# Nanobody design against an Enterococcus FeS cluster biogenesis domain-containing protein

Target sequence: MMELKMSQAVINKLEGYHSNEGTLLLDLDDGVGPYSKLGICSLDTSFRFLLVSDKEVPAPYTITLSSAVGPIYIKDYTANYFDQEPKLNLNERFQSIILETESGVVDRNVEIIDLRKQSF

Starting nanobody: QVQLVESGGGLVQAGGSLRLSCAASGRTSSIVTLAWFRRAPGKEREFVAAIRVRSGTTYYTDSVKGRFTISRDHAKNTVSLQMNSLRPEDTAVYYCAAMGLRDDGYYSITSWGQGTRVTVSA

Co-folded model of the target and the binder:
Amino acid sequence: MMELKMSQAVINKLEGYHSNEGTLLLDLDDGVGPYSKLGICSLDTSFRFLLVSDKEVPAPYTITLSSAVGPIYIKDYTANYFDQEPKLNLNERFQSIILETESGVVDRNVEIIDLRKQSF
Amino acid sequence: QVQLVESGGGLVQAGGSLRLSCAASGRTSSIVTLAWFRRAPGKEREFVAAIRVRSGTTYYTDSVKGRFTISRDHAKNTVSLQMNSLRPEDTAVYYCAAMGLRDDGYYSITSWGQGTRVTVSA
């Protein structure tokens, strides 16, 4: 079982987007998966939070990270990015979420994309 | 220092129901989230459900949505898990967990209960 630690500032930011209805994904923007067309073409490692409607956790999002804001699903082959004390902190100047591990910074700007508002 | 004590586990037939309870004591004012996890034989511990202490917002793993309900008694610092329509794959040791602020300034799991066994027979 994998845990994703968070500072209070990150919890506050995610809480502003988080609802009782929906699923929170932490998605590597690598061109793989059902949400790949919403990404950017980047050579750098780029993670993003995707907030989707309930019951929209298709393959490959089969691994769960436990967090202070509930479960966060990741693509199974990206698990190695989270195996050395992963944590989220907030850059106060830019209000950007930083993903770090004991090995260093993984991503300096984890964006939040709310896809639930695309459904009626 | 938070202590968590689970109760309510037992043997039940498929399609049946059980209600688990977890009482939190000690420095409970630091708790942000109360949660249930489970460990099936031969598997790793997995997230089941959580409730945010202040807002009451609930979270569930997909396999239990619509069957399990987490709820909290604010006055008693007790969290419950109502488990309906139980299946043999729900067989596990169920653990209560608390999340709060750690010494490094991050919120994470700070306490585990000892667990309560749930067995669902076919």

The site on this Enterococcus FeS cluster biogenesis domain-containing protein spanned its N-terminal strand, the helical stretch from Gln8 to Asn20, and the segment from Ser66 to Tyr73. The binder's CDR3 lay along the strand, CDR2 reached the helical stretch, and all three CDRs met target Ala68. Framework residues added contacts around target Met1 and Pro71.

All structures and effects on binding described here were computed by a predictive model, and none was measured. Each step modified the best design so far, called the parent sequence. Numbering is sequential along each chain and follows no antibody scheme.

## CDR2 and CDR3 across the site

Step 1 combined binder Arg52 to Tyr with Thr57 to Ser. Arg52 had formed a salt bridge with target Glu15 and a hydrogen bond to the target's Ala68 backbone, while Thr57 rested against target Asn20. Our model estimated that the pair greatly diminished binding. No reliable complex emerged. Loss of the charge pair was a plausible cause, although neither replacement was tested alone.

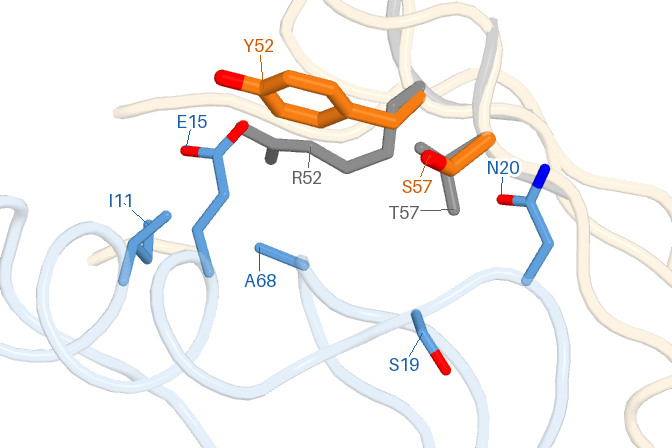
Binder Arg52 to Tyr and Thr57 to Ser overlaid on the parent pose, with old side chains gray, new ones orange, and target residues including Glu15, Asn20 and Ala68 blue. The close-ups each come from a single predicted structure, whose polar contacts are dashed; a bond that most other predictions lack is treated as absent in the text.

Step 2 changed binder Arg102 to His, Tyr106 to His and Tyr107 to Trp. Arg102 had sat near the similarly charged target Lys5. Tyr106 had covered target Lys5 to Ser7, Lys87 and Asn89, and Tyr107 had engaged target Met6, Gln8 and Ile11. Predicted binding deteriorated sharply after these replacements. The binder could not be placed with confidence, perhaps because reshaping both tyrosine positions outweighed any relief of charge repulsion.

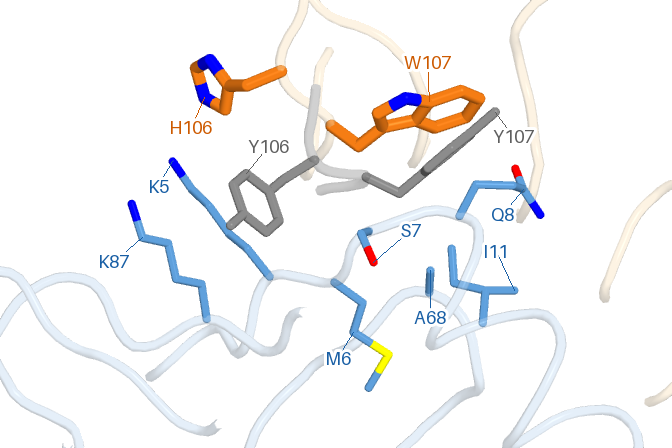
Binder Tyr106 to His and Tyr107 to Trp overlaid on the parent pose near target Lys5, Met6, Gln8 and Ile11.

Step 3 changed binder Tyr59, which had lain across target Val69, Gly70 and Pro71, to Asn. Modeling suggested that the binder lost affinity. Asn59 reached only Pro71, and a new contact between binder Asp62 and target Glu56 did not compensate. The short amide probably covered too little of the surface beneath the ring.

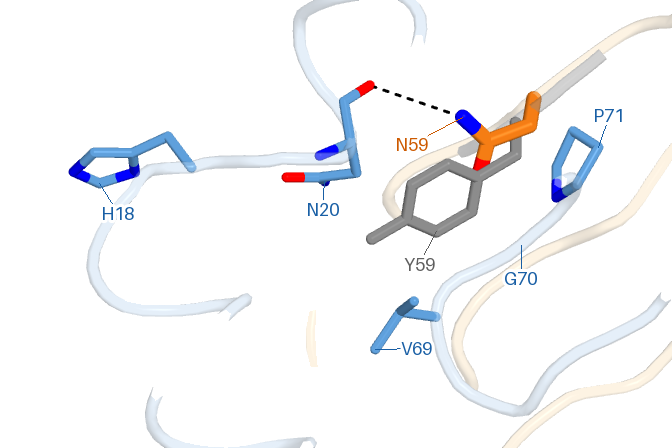
Binder Tyr59 to Asn beside target Val69, Gly70 and Pro71.

## CDR3 and the target's N-terminal strand

Step 4 changed binder Thr57 to His, Met99 to His and Ser108 to Tyr. Thr57 had touched target Asn20, Met99 target Ser67 and Ala68, and Ser108 target Lys5. Applied to the parent sequence, the set was predicted to disfavor binding strongly. The model found no dependable arrangement. Three new rings may have crowded the interface, but their effects could not be separated.

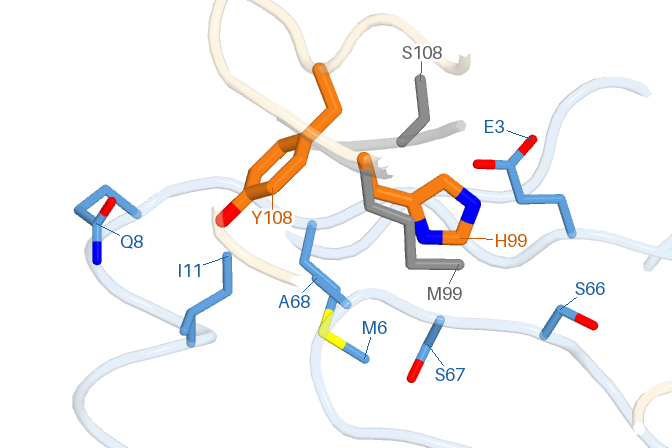
Binder Ser108 to Tyr and Met99 to His overlaid on the parent pose near target Glu3, Ser67 and Ala68.

Step 5 changed binder Met99 to Thr and Ser108 to Ile, at the same contacts with target Ser67, Ala68 and Lys5. In this variant, computed recognition of the target was much poorer. Its docking was uncertain. Both new residues branch next to the backbone, which may have suited the CDR3 conformation poorly.

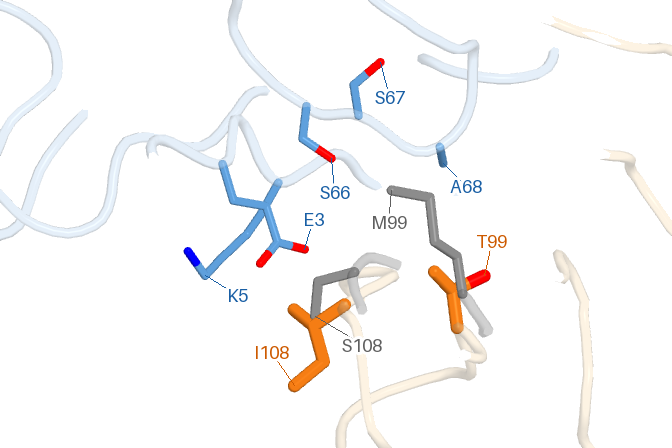
Binder Ser108 to Ile and Met99 to Thr with target Glu3, Lys5, Ser67 and Ala68.

Step 6 changed only binder Tyr106 to Thr. The tyrosine had bridged the target's Lys5 to Ser7 stretch and Lys87, with a hydrogen bond to target Asn89. Our model estimated that this replacement severely diminished binding. No trustworthy contacts could be assigned, but threonine was presumably too short to span the two target segments.

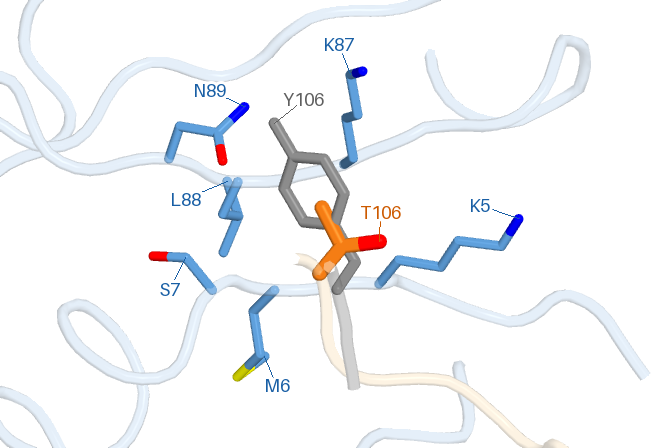
Binder Tyr106 to Thr among target Lys5, Met6, Ser7, Lys87 and Asn89.

Step 7 changed binder Asp104, the salt-bridge partner of target Lys5, to Leu. Modeled binding deteriorated markedly. The complex was left poorly defined. Leucine offered the lysine no countercharge, and it may also have disturbed the loop, since aspartate often stabilizes turns.

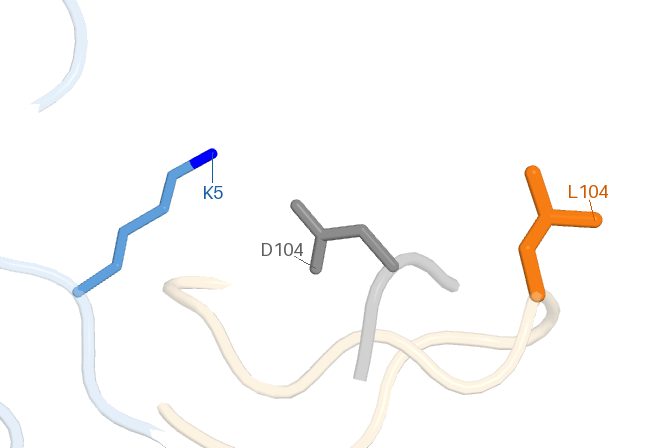
Binder Asp104 to Leu overlaid on the parent pose beside target Lys5.

## The surfaces around target Gly70 and Lys5

Step 8 paired binder Tyr59 to Lys with Tyr107 to Ser. Tyr59 had covered target Val69 to Pro71, while Tyr107 had leaned on target Gln8 and Ile11 and paired its backbone with target Met6. Modeling suggested a large loss of affinity. No convincing placement remained, possibly because aromatic packing was removed from two separate patches at once.

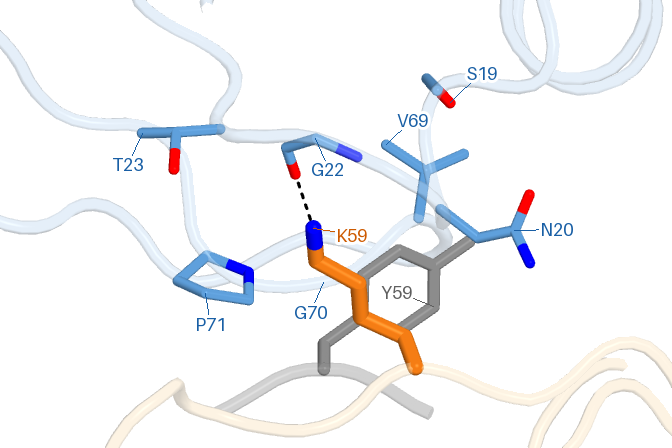
Binder Tyr59 to Lys near target Asn20, Val69, Gly70 and Pro71.

Step 9 changed binder Tyr59 to Arg and Arg102 to Lys, replacing the ring over target Gly70 and the arginine near target Lys5. Applied to the parent sequence, the pair was predicted to disfavor binding. Arg59 hydrogen-bonded to the backbone of target Ser19 and Gly22 and touched target Asn20 and Pro71, while Lys102 had no persistent partner. The new polar bonds may not have repaid the lost packing on target Val69 and Gly70, though Lys102 could also have contributed.

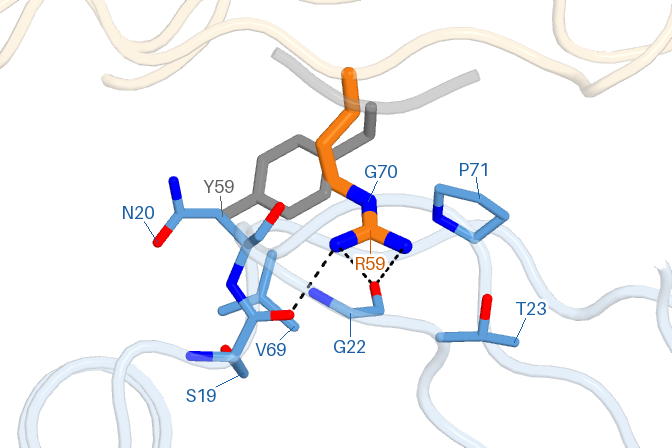
Binder Tyr59 to Arg with target Ser19, Asn20, Gly22 and Pro71.

Step 10 changed binder Ser108, which had sat against target Lys5, to Asp. In this variant, predicted recognition was far poorer. The model could not settle on a complex, despite the apparent opportunity for a salt bridge. Repulsion from nearby target Glu3, or too little room for a carboxylate, may have been responsible.

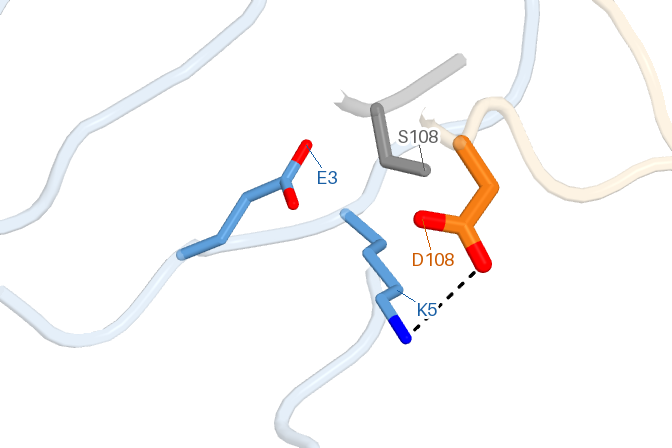
Binder Ser108 to Asp beside target Glu3 and Lys5.

Step 11 changed binder Tyr59 to Leu, again at the contact with target Val69, Gly70 and Pro71. Our model estimated that binding was greatly diminished. The resulting geometry was unreliable. Together with the asparagine result, this suggested that the position needed tyrosine's reach and flat face, and that hydrophobicity alone was insufficient.

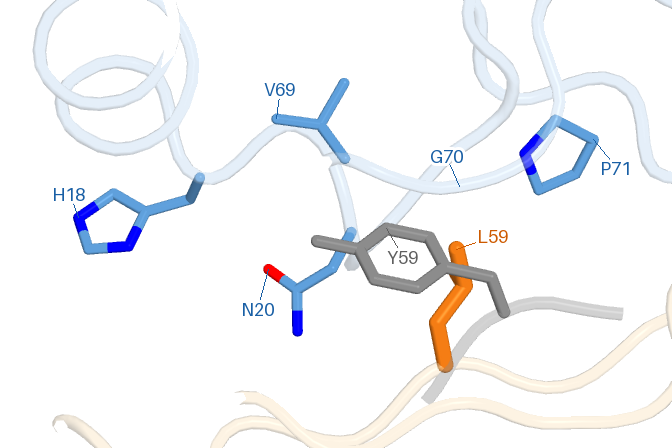
Binder Tyr59 to Leu near target Asn20, Val69, Gly70 and Pro71.

## The target's helical stretch, Ala68 and the interface rim

Step 12 changed binder Arg52 to Phe, Thr57 to Gly and Ser108 to Thr. Arg52 had bonded to target Glu15 and Ala68, and the other two had touched target Asn20 and Lys5, respectively. Computed binding deteriorated steeply. No credible binding mode was found. As in step 1, an aromatic ring could not have supplied the salt bridge, but the accompanying replacements left the cause open.

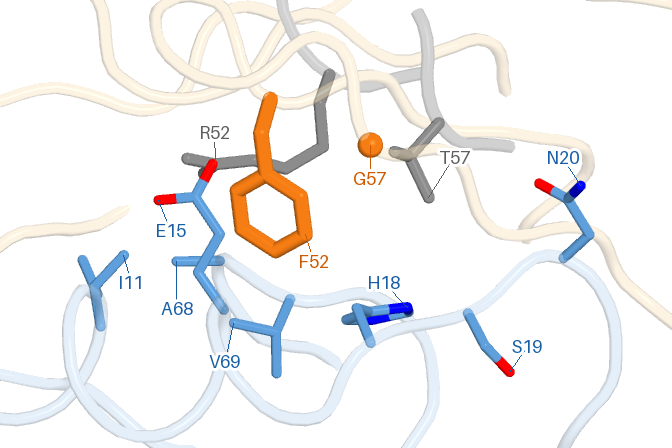
Binder Arg52 to Phe and Thr57 to Gly with target Ile11, Glu15, Asn20 and Ala68.

Step 13 changed only binder Thr57, the neighbor of target Asn20, to Ile. Modeling suggested that the binder gained affinity, and this variant became the parent sequence. Ile57 still touched Asn20, so no new partner explained the gain. Isoleucine kept threonine's branching while adding nonpolar surface, which may have made the fit closer.

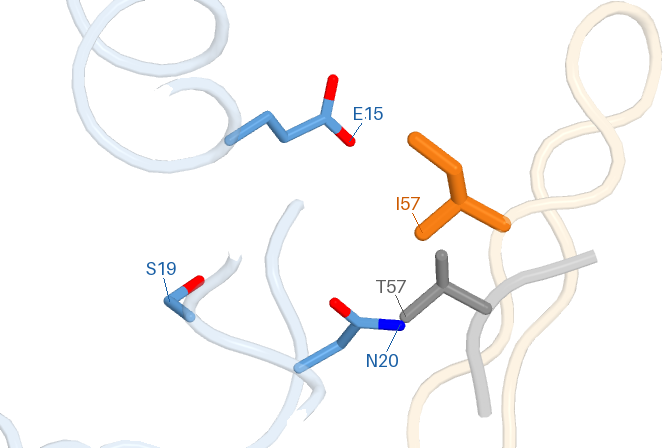
Binder Thr57 to Ile beside target Glu15, Ser19 and Asn20.

Step 14 changed binder Arg54 to Glu and Met99 to Phe. In the new parent, Arg54 had made no lasting target contact and Met99 had touched only target Ala68. Applied to that sequence, the pair was predicted to favor binding, and both were carried forward. Phe99 covered target Ser67 and Ala68, binder Thr33 regained its hydrogen bond to the Ala68 backbone, and Glu54 found no partner. Broader packing by the ring was a likely explanation, although the charge reversal could have helped indirectly.

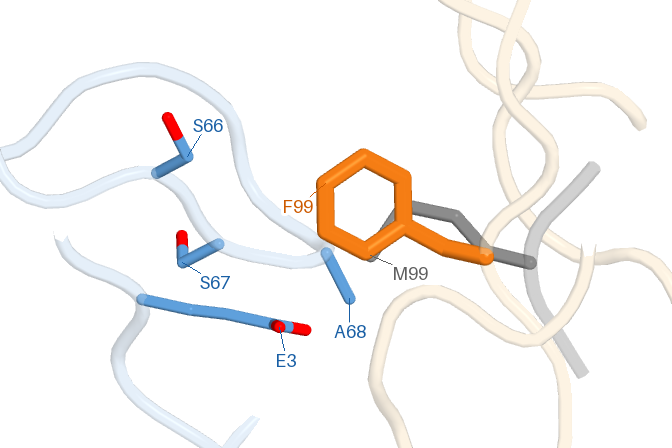
Binder Met99 to Phe with target Glu3, Ser66, Ser67 and Ala68.

Step 15 changed binder Ser29 to Asp and Ser55 to Thr. Neither serine had consistently touched the target. In this variant, predicted recognition was essentially intact, and the parent sequence was kept. Binder Ile57 gained a contact with target Glu15, while binder Tyr106 lost its hydrogen bond to target Asn89. The new side chains stayed off the interface, which probably explained the neutral result.

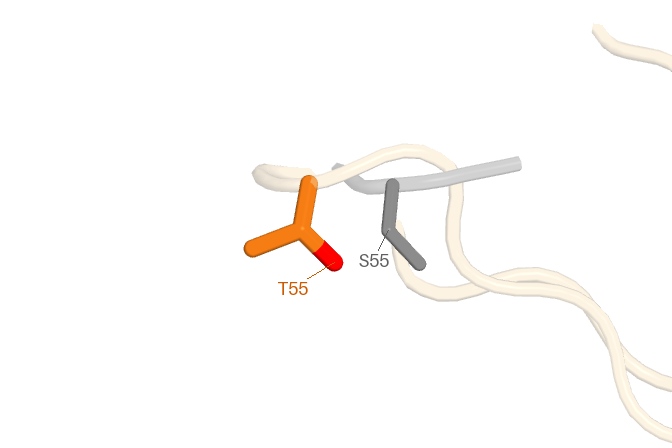
Binder Ser55 to Thr, with no target residue close enough to be drawn.

Step 16 changed binder Ser55 to Val, Gly100 to Ala and Arg102 to Gln. The first two had lacked stable target contacts, and Arg102 had remained near target Lys5. Our model estimated that the set boosted binding, and all three were retained. None of the new residues held a steady target contact, but binder Val32 and Arg52 now touched target Ile11, and binder Ile57 reached target Glu15. Glutamine may have relieved repulsion and alanine may have stiffened CDR3, though no replacement could be credited individually.

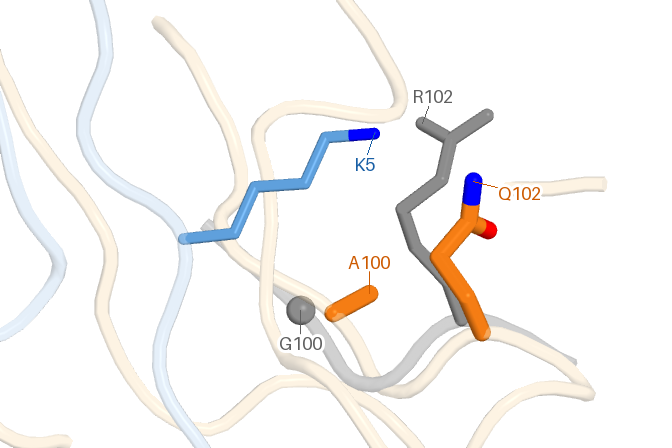
Binder Arg102 to Gln and Gly100 to Ala with target Lys5.

## The interface as a whole

The best design came from step 16 and was predicted to bind far better than the start, with a confidently modeled interface. It carried Arg54 to Glu, Ser55 to Val, Thr57 to Ile, Met99 to Phe, Gly100 to Ala and Arg102 to Gln.

Final nanobody: QVQLVESGGGLVQAGGSLRLSCAASGRTSSIVTLAWFRRAPGKEREFVAAIRVEVGITYYTDSVKGRFTISRDHAKNTVSLQMNSLRPEDTAVYYCAAFALQDDGYYSITSWGQGTRVTVSA

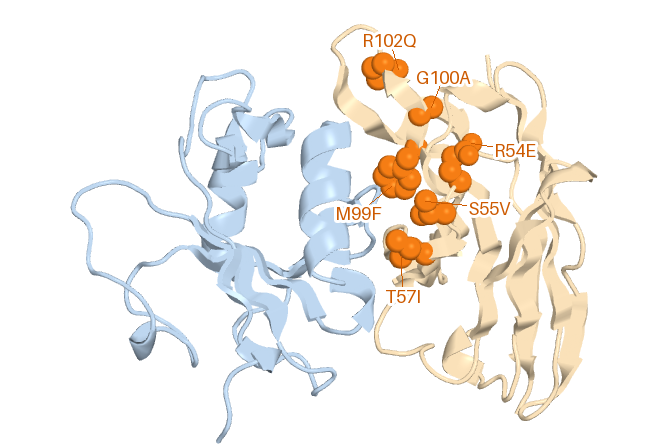
The whole final complex, with the target pale blue, the binder pale orange, and side chains that differ from the start as orange spheres.

The predictions favored an interface carried by binder tyrosines: Tyr59 over target Val69 and Gly70, Tyr106 between target Lys5 and Lys87, and Tyr107 against target Gln8 and Ile11. They also favored a positive Arg52 opposite target Glu15, although the evidence for Arg52 and Tyr107 came only from combined replacements. In the binder's CDR3, a small Ser108 and an acidic Asp104 were preferred, even though the latter's salt bridge was absent from the final contacts.

Predicted gains came with a branched, nonpolar Ile57 against target Asn20 and, within combinations, an aromatic Phe99 over target Ser66 to Ala68 and a neutral Gln102 in place of the positive charge near target Lys5. The predictions argued against replacing the binder's contact tyrosines, removing its charges at positions 52 and 104, or putting a larger or acidic side chain at position 108.